Researcher: The target is a metal-binding protein from Natrialbaceae: MRSQEYVQLHALLEEIRSTVDGDQYMTDAFAAYDTQPIRPAHVHRSKADHRRAIFLLLAGIRDTIDARTTAEVAARY

The starting antibody Fv, numbered sequentially along each chain, is: VH: EVQLVQSGAEVKKPGSSVKVSCKASGYDFTFYYMHWVRQAPGQGLEWIGEIGTFLGLAKYNQKFKDRATLTVDKSTSTAYMELSSLRSEDTAVYYCARAESGYRYSYLPVWGQGTLVTVSS VL: DIQMTQSPSSVSASVGDRVTITCKASQSISSYLAWYQQKPGKSPKLLIYKAGNLASGVPSRFSDSGSGTDFTLTISSLQPEDFATYFCQQYYSRRLTFGGGTKVEIK

The predicted pose of the binder on its target:
């Protein structure tokens, strides 16, 4: 995957993150992403840097979705 | 040079709609969220909403959710804010402002010049 | 929503004075606070973000302190160009909120 494609994927995932975040308080699911410095606009940063940031976003999105699913199941009982 | 240039002042009647444009230059438009903030005469600042410029996904202040529409046009690097069912209390200067790159940390280093919207009968 | 309360609403000071403006959040916002300066007829200008980071071109006489709920903007030696209204803004929440403003008037 070319460096520009990593940057594009990074930007895409950050916006997808916005659809799963709550709007009152930020969750710990993205703490690892939020503490590291690489953002989509840092187009000069390495593929490896962007790939690691992408993984952290994916993990945070997965964990947020899993937590919502668990809460919905619990509320039905 | 990073710039946000907004469309000109508008005078509107109650019940109508307004669409304010915000043209960005000097940076890659798709990597930064755009925010919209208004300021009634002599008043403080009120957040209307934000829009991601890669997918065009918007989030709104609940107060405006039913009347505000945020859109982007990536081909022209332009953000738009439309406010419908205008009332006299919507008279304000409307600003676009760009966040720094990075979701979650939305301080606003770059502001448009503002667009005065006057709603009067 | 996180409410931001600024005080005082206005202050009158002389050139060279130390001016302190406070901002209180209705709940902890950690250090996710920004300060803006706005002159009449102009858009807001970012001064400070996240615990003492001066925006580009902002003089070193501007500083801030605090974390959690209580924050302070300080102008160490007021200059004539510092006549303006100052706003705080929290960005801990996506639903951005601003303080009501503090107008600084120079005698």
């Amino acid at each position: 995957m070319r460096s520009q494609e990593y940057v594009q994927l990074h930007a895409l995932l950050e916006e997808i993150r916005s659809t799963v975040d709550g709007d009152q308080y930020m969750t710990d699911a993205f703490a690892a992403y939020d503490t590291q410095p690489i953002r989509p606009a840092h187009v000069h940063r390495s593929k490896a840097d962007h790939r690691r940031a992408i993984f952290l976003l994916l993990a945070g999105i997965r964990d947020t979705i899993d937590a919502r699913t668990t809460a919905e199941v619990a509320a039905r009982y | 040079e990073v710039q946000l240039v907004q469309s000109g002042a508008e005078v509107k009647k109650p019940g109508s709609s307004v669409k304010v444009s915000c043209k960005a230059s000097g940076y890659d438009f798709t990597f930064y969220y755009m925010h919209w903030v208004r300021q009634a005469p002599g008043q403080g600042l009120e957040w209307i909403g934000e829009i991601g410029t890669f997918l065009g996904l918007a989030k709104y202040n609940q107060k405006f959710k039913d009347r505000a529409t945020l859109t982007v046009d990536k081909s022209t690097s332009t953000a738009y804010m439309e406010l419908s069912s205008l009332r006299s209390e919507d008279t304000a200067v409307y600003y676009c402002a760009r966040a720094e790159s990075g979701y979650r940390y939305s301080y606003l280093p770059v502001w448009g010049q503002g667009t005065l919207v006057t709603v009067s009968s | 929503d996180i409410q931001m309360t600024q005080s005082p609403s206005s202050v009158s000071a002389s050139v060279g004075d130390r001016v302190t403006i406070t901002c209180k959040a209705s709940q902890s916002i950690s250090s996710y606070l920004a300060w803006y300066q706005q002159k009449p007829g102009k858009s807001p200008k970012l001064l400070i973000y996240k615990a003492g980071n001066l925006a580009s071109g902002v003089p070193s006489r501007f500083s801030d302190s605090g974390s959690g709920t209580d924050f302070t903007l300080t102008i160490s030696s007021l200059q004539p160009e510092d006549f303006a209204t100052y706003f705080c803004q929290q960005y801990y929440s996506r639903r951005l909120t601003f303080g009501g403003g503090t107008k600084v008037e120079i005698k």

Modeller: None of these binders has been made or tested, so all structures and outcomes are predictions.

Researcher: Heavy-chain H:Thr53 only grazes the target's Glu15. Is H:Thr53 to Ala a predicted help to binding, a hindrance, or neither?

Modeller: Neither, really. Alanine grazes Glu15 too, suggesting that the threonine hydroxyl adds little. The starting design remains the incumbent, our best so far.

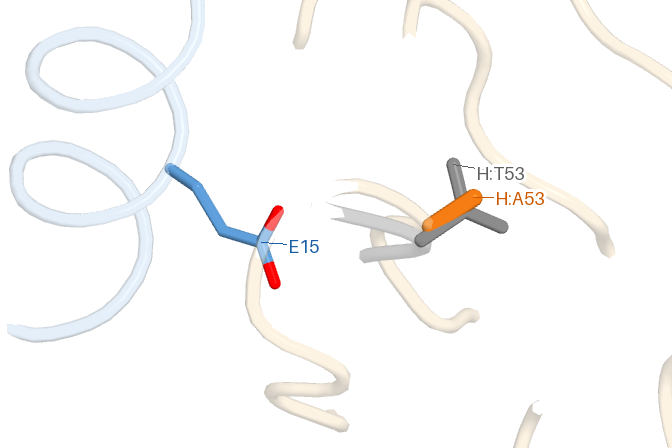
H:Thr53 to Ala beside target Glu15, with the old side chain gray, the new one orange and the target blue. Here and below, any dashes link polar atoms that lie close in one sampled model; the discussion ignores those that don't recur across predictions.

Researcher: Leaving target residues unprefixed, H:Phe31 rests against Val7, Ala11, Pro40, Ala41 and Val43, while H:Tyr33 hydrogen-bonds to Ser18. Does H:Phe31 to Tyr with H:Tyr33 to Phe hurt predicted binding?

Modeller: No, it helps, and this mutant becomes the incumbent. H:Tyr31 covers most of the same nonpolar patch, and H:Phe33 trades the hydrogen bond for packing against Glu15 and Ser18. Both surfaces seem to suit a ring, but neither substitution can be credited alone.

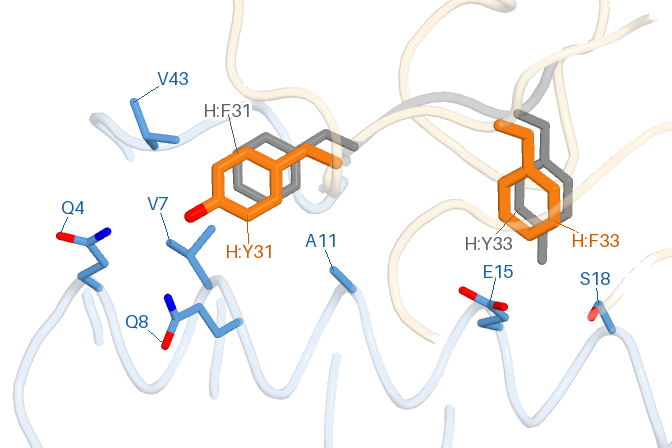
H:Phe31 to Tyr and H:Tyr33 to Phe, with target Val7, Ala11, Glu15 and Ser18.

Researcher: H:Phe33 meets Glu15 and Ser18, and H:Ser101 bonds to Ala41's backbone. H:Pro109 and light-chain L:Ser31 have no lasting contact. Would H:Phe33 to Tyr, H:Ser101 to Arg, H:Pro109 to Ala and L:Ser31 to Asn make modelled binding worse or better?

Modeller: Worse. H:Tyr33 hydrogen-bonds to Glu14 and Ser18, H:Arg101 forms salt bridges with Glu14 and Glu15, and the other two stay clear. However, H:Tyr31 leaves Ala11 and H:Tyr103 loses packing against Arg17 and Ser18, which may outweigh the polar gains.

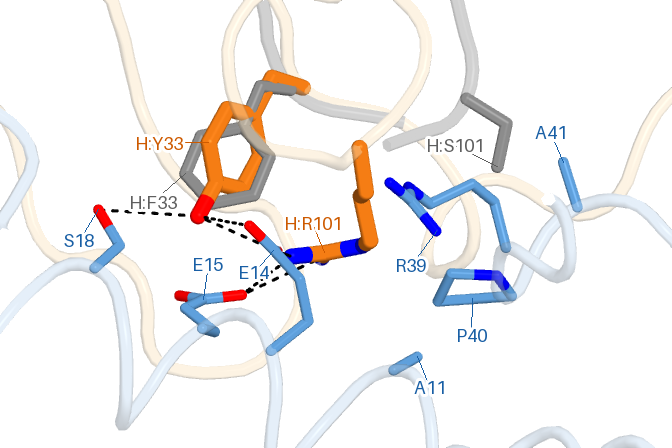
H:Ser101 to Arg and H:Phe33 to Tyr, with target Glu14, Glu15, Ser18 and Ala41.

Researcher: From those same starting contacts, is predicted binding preserved, improved or reduced by just H:Phe33 to Tyr and H:Ser101 to Arg?

Modeller: Greatly reduced. H:Tyr33 again bonds to Glu14 and Ser18, but H:Arg101 finds no stable partner to replace Ala41. H:Tyr103 and L:Arg94 also slip off Tyr25, plausibly adding to the cost.

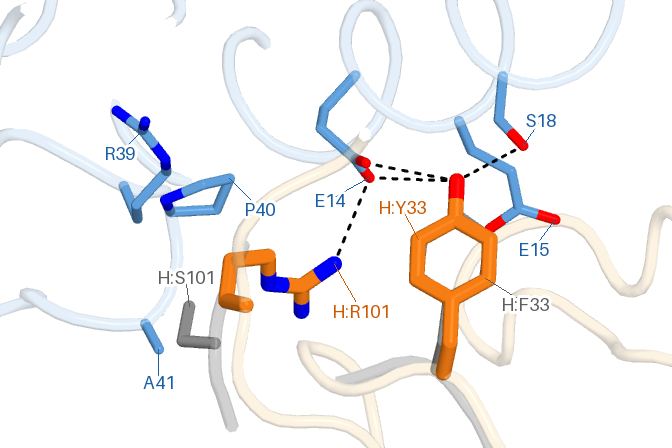
H:Phe33 to Tyr and H:Ser101 to Arg, with target Glu14, Ser18, Arg39 and Ala41.

Researcher: H:Gly52 brushes Glu15, while H:Leu55 lies against Leu12 and Glu15 and bonds to the latter through its backbone. What is the predicted verdict on H:Gly52 to Tyr with H:Leu55 to Ile?

Modeller: A large hindrance. The mutant cannot be placed reliably on the target. A bulky ring or a beta-branched side chain might distort the loop that holds Glu15.

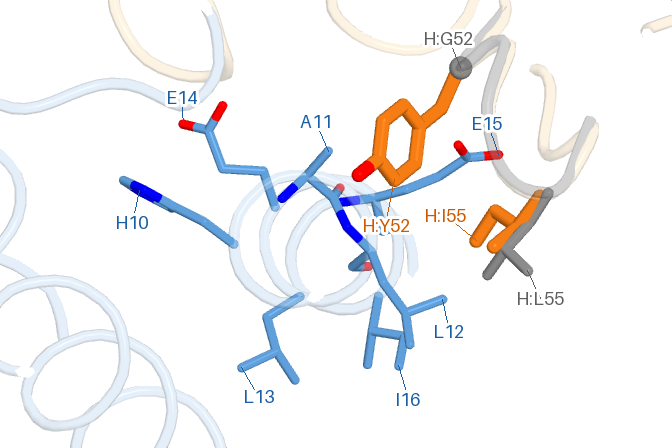
H:Leu55 to Ile and H:Gly52 to Tyr, overlaid on the incumbent's pose near target Leu12 and Glu15.

Researcher: H:Tyr32 leans on Ala41. Does H:Tyr32 to Leu hurt computed binding?

Modeller: Yes, it hurts. Leucine still reaches Ala41, but H:Ser101 loses its bond there, and H:Tyr103 and L:Arg94 leave Tyr25. The ring may help position neighbouring loops.

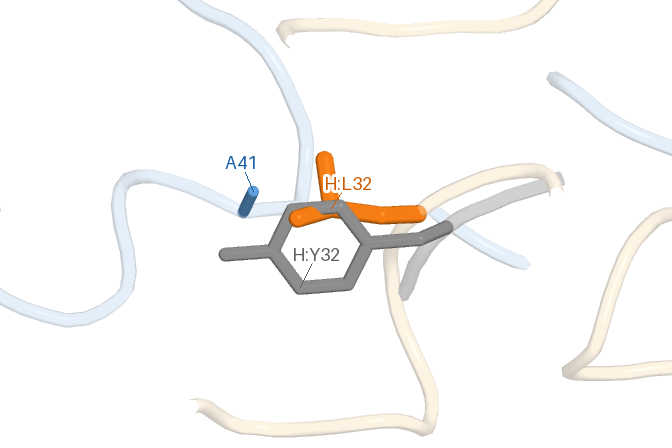
H:Tyr32 to Leu beside target Ala41.

Researcher: H:Tyr103 spans Glu14, Arg17, Ser18, Asp21 and Tyr25, while L:Arg94 engages Ser18, Gly22, Asp23 and Tyr25. Would H:Tyr103 to Ser with L:Arg94 to Ser make predicted binding worse or better?

Modeller: Neither, so the incumbent stays. H:Ser103 hydrogen-bonds to Glu14, and L:Ser94 to Gly22's backbone. New bonds from H:Glu50 and H:Lys59 to Ser18 may offset the lost packing.

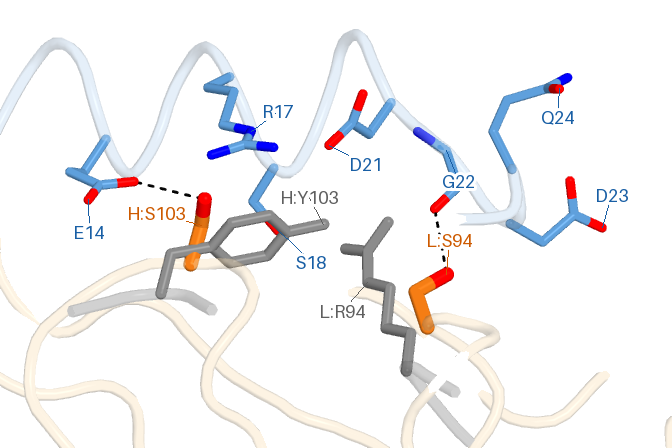
H:Tyr103 to Ser and L:Arg94 to Ser, with target Glu14, Ser18, Gly22 and Asp23.

Researcher: H:Tyr103 also hydrogen-bonds to Asp21 and, through its backbone, to Glu14. Is modelled binding preserved, improved or reduced following H:Tyr103 to Ala alone?

Modeller: Preserved, and the incumbent keeps tyrosine. Alanine retains only the backbone bond, while L:Arg94 gains a salt bridge with Asp21. Despite its many contacts, the ring appears dispensable.

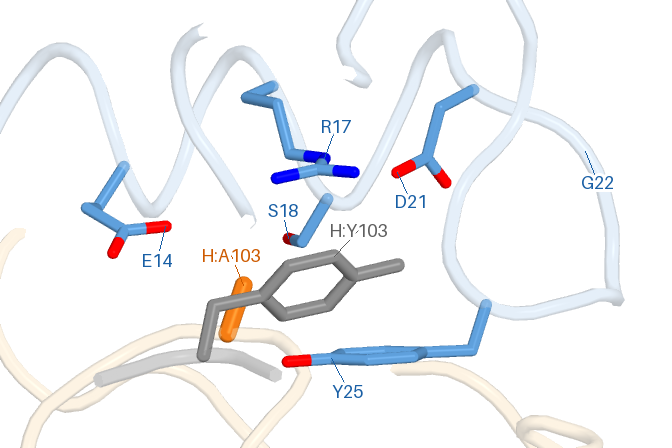
H:Tyr103 to Ala, with target Glu14, Arg17, Ser18, Asp21 and Tyr25.

Researcher: H:Arg104 rests against Tyr25. Is H:Arg104 to Gly an expected help, a hindrance, or neither?

Modeller: A help, giving a new incumbent. The glycine backbone hydrogen-bonds to Tyr25, although H:Ser101 loses its bond to Ala41. Added flexibility may let the loop settle closer, and removing a positive charge from the vicinity of Arg17 could also contribute.

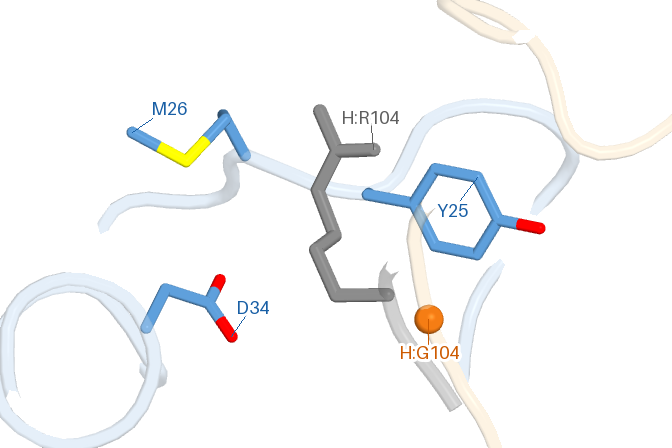
H:Arg104 to Gly, with target Tyr25, Met26 and Asp34.

Researcher: H:Lys59 forms a salt bridge with Asp23, L:Tyr92 touches Gln24, and H:Tyr103 and L:Arg94 keep their broad contacts. Do H:Lys59 to Asn, H:Tyr103 to Gly, L:Tyr92 to Met and L:Arg94 to His together hurt predicted binding?

Modeller: Yes, they hurt. L:Met92 adds a backbone bond with Tyr25 and L:His94 bonds to Asp23, but H:Asn59 merely skims Ser18 and H:Gly103 keeps only its Glu14 bond. Losing the salt bridge and the bond from H:Gly104 to Tyr25 may be responsible.

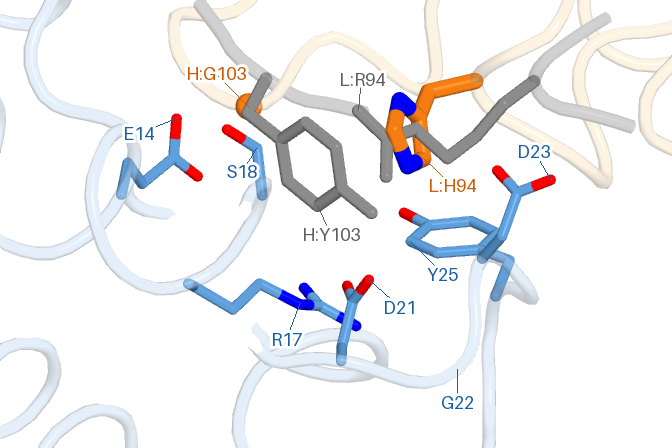
L:Arg94 to His and H:Tyr103 to Gly, with target Glu14, Ser18, Asp23 and Tyr25.

Researcher: Neither H:Ser101 nor L:Ser31 now holds the target steadily. Is computed binding preserved, improved or reduced after H:Ser101 to Arg with L:Ser31 to Asn?

Modeller: Reduced. L:Asn31 stays clear, H:Arg101 lies against Arg39, and H:Gly104 loses its Tyr25 bond. A shift in the loop is possible, but the contacts leave the cause unsettled.

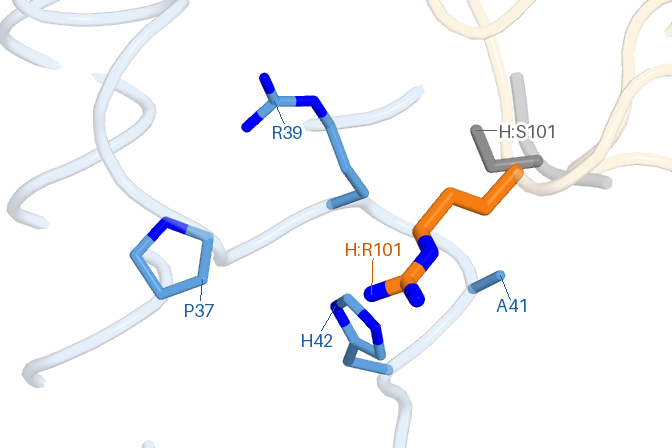
H:Ser101 to Arg, with target Pro37, Arg39, Ala41 and His42.

Researcher: H:Thr53 grazes Glu15, and H:Gly104 bonds to Tyr25. Would H:Thr53 to Ser with H:Gly104 to Arg make predicted binding worse or better?

Modeller: Worse. H:Ser53 still grazes Glu15. H:Arg104 touches Tyr25 and Met26 and forms a salt bridge with Asp34, but sits near the like charge of Arg17. Its backbone bond disappears, and H:Tyr105 leaves Tyr25. Given glycine's earlier gain on its own, arginine is the likelier cause.

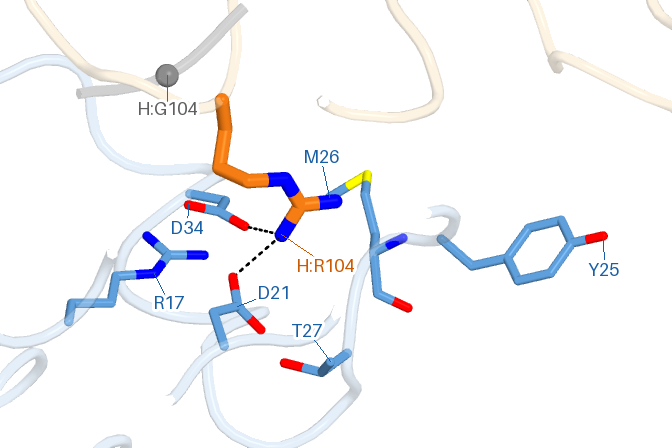
H:Gly104 to Arg, with target Arg17, Tyr25, Met26 and Asp34.

Researcher: H:Tyr31 covers the nonpolar patch, H:Gly104 bonds to Tyr25, and L:Ser93 and L:Arg95 contact Asp23. What is the predicted verdict on H:Tyr31 to Trp, H:Gly104 to Val, L:Ser93 to His and L:Arg95 to Asn?

Modeller: A hindrance. H:Trp31 exchanges Pro40 for Gln8, H:Val104 touches Tyr25 and Met26 without the backbone bond, L:His93 meets Asp23 and Gln24, and L:Asn95 disengages. H:Lys59 also loses its salt bridge, so a looser hold around Asp23 and Tyr25 may explain it.

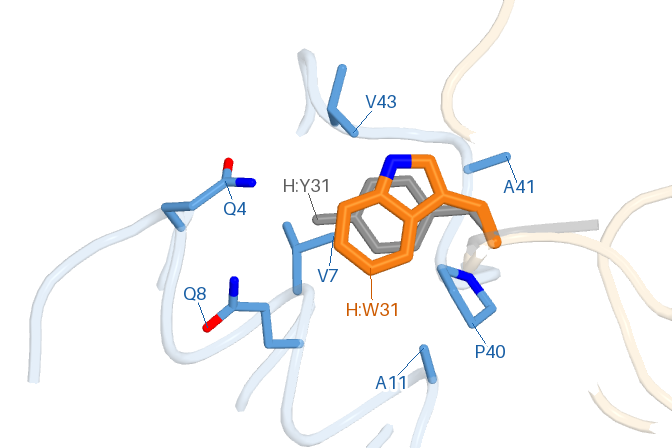
H:Tyr31 to Trp, with target Val7, Gln8, Ala11, Pro40 and Val43.

Researcher: H:Phe54 and H:Leu55 cover Leu12 and bond to Glu15, H:Tyr105 rests on Tyr25, and L:Arg94 reaches from Ser18 to Tyr25. Do H:Phe54 to Lys, H:Leu55 to Asn, H:Tyr105 to Leu and L:Arg94 to Tyr hurt modelled binding?

Modeller: Yes, severely, and no dependable bound arrangement emerges. Polar side chains probably suit the greasy surface around Leu12 poorly, though any of the four could contribute.

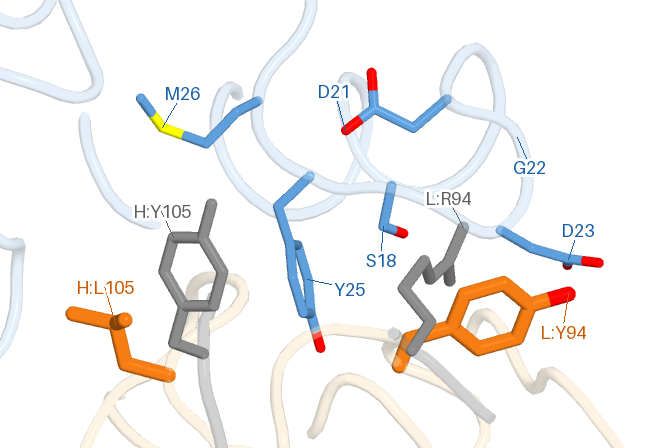
L:Arg94 to Tyr and H:Tyr105 to Leu, overlaid on the incumbent's pose near target Ser18, Asp23 and Tyr25.

Researcher: H:Phe54 covers Gln8, Ala11 and Leu12, while L:Arg94 bonds to the backbones of Ser18, Gly22 and Asp23. Would H:Phe54 to Tyr with L:Arg94 to Pro make expected binding worse or better?

Modeller: Worse. H:Tyr54 loses Ala11. L:Pro94 touches Asp23, Gln24 and Tyr25 but cannot donate hydrogen bonds. The H:Lys59 salt bridge and H:Gly104 bond vanish too, so the cost may be spread across several contacts.

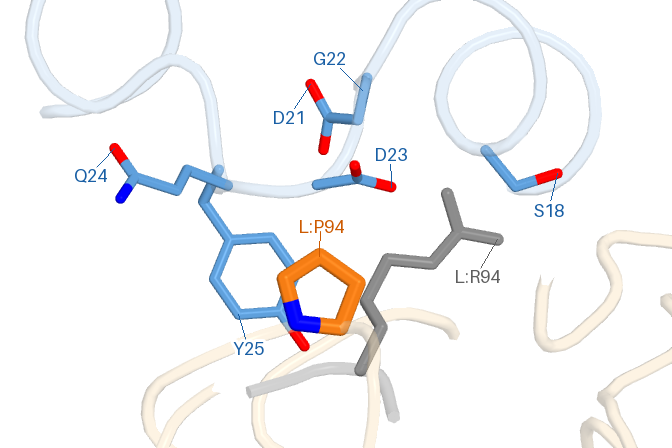
L:Arg94 to Pro, with target Ser18, Gly22, Asp23, Gln24 and Tyr25.

Researcher: H:Tyr105 lies against Tyr25. Is predicted binding preserved, improved or reduced following H:Tyr105 to Gly?

Modeller: Sharply reduced. Glycine makes no lasting contact, and H:Gly104 and L:Arg94 also release Tyr25. The ring seems to organize this corner of the interface.

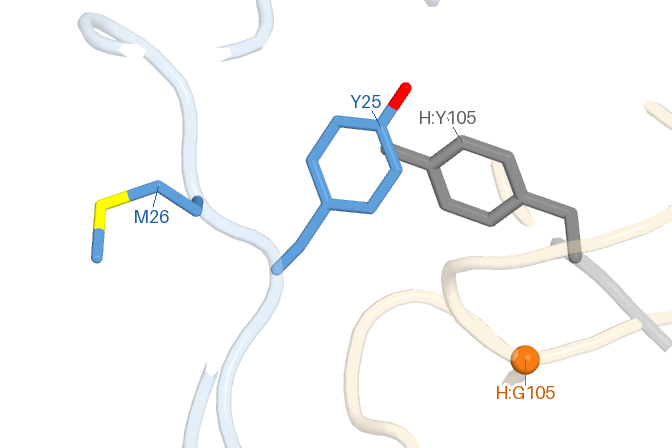
H:Tyr105 to Gly, with target Tyr25 and Met26.

Researcher: H:Thr30 skims Ala11, H:Ala99 and H:Ser101 lack stable contacts, and L:Ser93 bonds to Asp23's backbone. Are H:Thr30 to Ala, H:Ala99 to Pro, H:Ser101 to Arg and L:Ser93 to Glu a predicted help, a hindrance, or neither?

Modeller: A help, and all four enter the incumbent. L:Glu93 hydrogen-bonds to Gln24, H:Ala30 still skims Ala11, and H:Pro99 stays clear. H:Tyr105 gains a backbone bond to Tyr25, while H:Tyr103 and H:Gly104 lose their backbone bonds and H:Arg101 sits near positively charged Arg39. Proline might stiffen the loop usefully, but these mixed contacts do not clearly explain the gain.

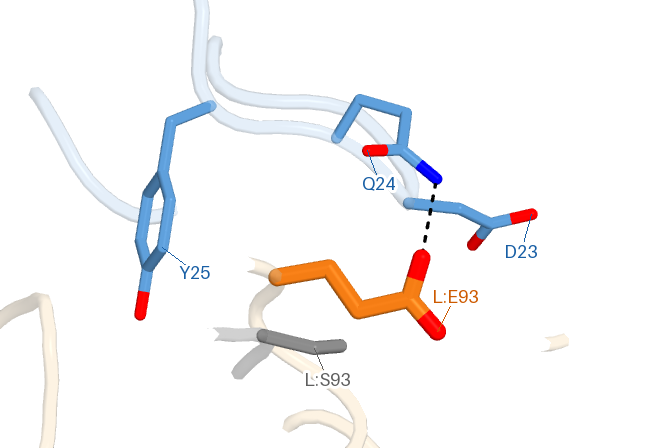
L:Ser93 to Glu, with target Asp23, Gln24 and Tyr25.

Researcher: H:Gly52 still only brushes Glu15. Does H:Gly52 to Ser hurt computed binding?

Modeller: Yes, badly, leaving no trustworthy placement on the target. Together with the mutant carrying tyrosine here, this suggests that the loop needs glycine's small size or backbone freedom.

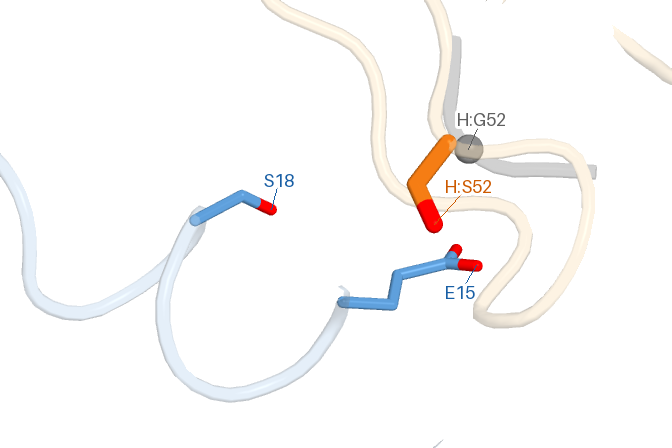
H:Gly52 to Ser, overlaid on the incumbent's pose near target Glu15 and Ser18.

Researcher: Which design is best overall?

Modeller: The incumbent, which differs from the start by H:Ala30, H:Tyr31, H:Phe33, H:Pro99, H:Arg101, H:Gly104 and L:Glu93. Its interface is confidently modelled, and it is predicted to bind far better: VH: EVQLVQSGAEVKKPGSSVKVSCKASGYDFAYYFMHWVRQAPGQGLEWIGEIGTFLGLAKYNQKFKDRATLTVDKSTSTAYMELSSLRSEDTAVYYCARPERGYGYSYLPVWGQGTLVTVSS VL: DIQMTQSPSSVSASVGDRVTITCKASQSISSYLAWYQQKPGKSPKLLIYKAGNLASGVPSRFSDSGSGTDFTLTISSLQPEDFATYFCQQYYERRLTFGGGTKVEIK

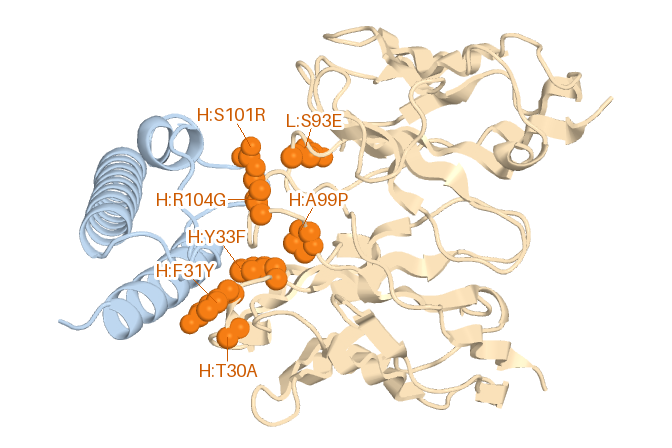
The final complex, with the target pale blue, the binder pale orange and side chains that differ from the start as orange spheres.

Researcher: What does this target want from a binder?

Modeller: The predictions favor an aromatic ring at H:31 over the patch around Val7 and Val43, H:Tyr32 against Ala41, and H:Phe33 against Glu15 and Ser18. They favor nonpolar H:Phe54 and H:Leu55 over Leu12, in a loop that keeps H:Gly52 and holds Glu15 with its backbone. Tyr25 is best served by H:Tyr105 beside a flexible H:Gly104. H:Lys59, L:Glu93 and L:Arg94 supply polar partners for Asp23, Gln24 and Ser18, although no mutant isolates their value, and H:103 tolerates small side chains.

They argue against adding a side chain at H:52, removing the ring at H:32 or H:105, or restoring arginine at H:104. Less certainly, they also disfavor polar replacements at H:54 and H:55 and changes that break the salt bridge to Asp23.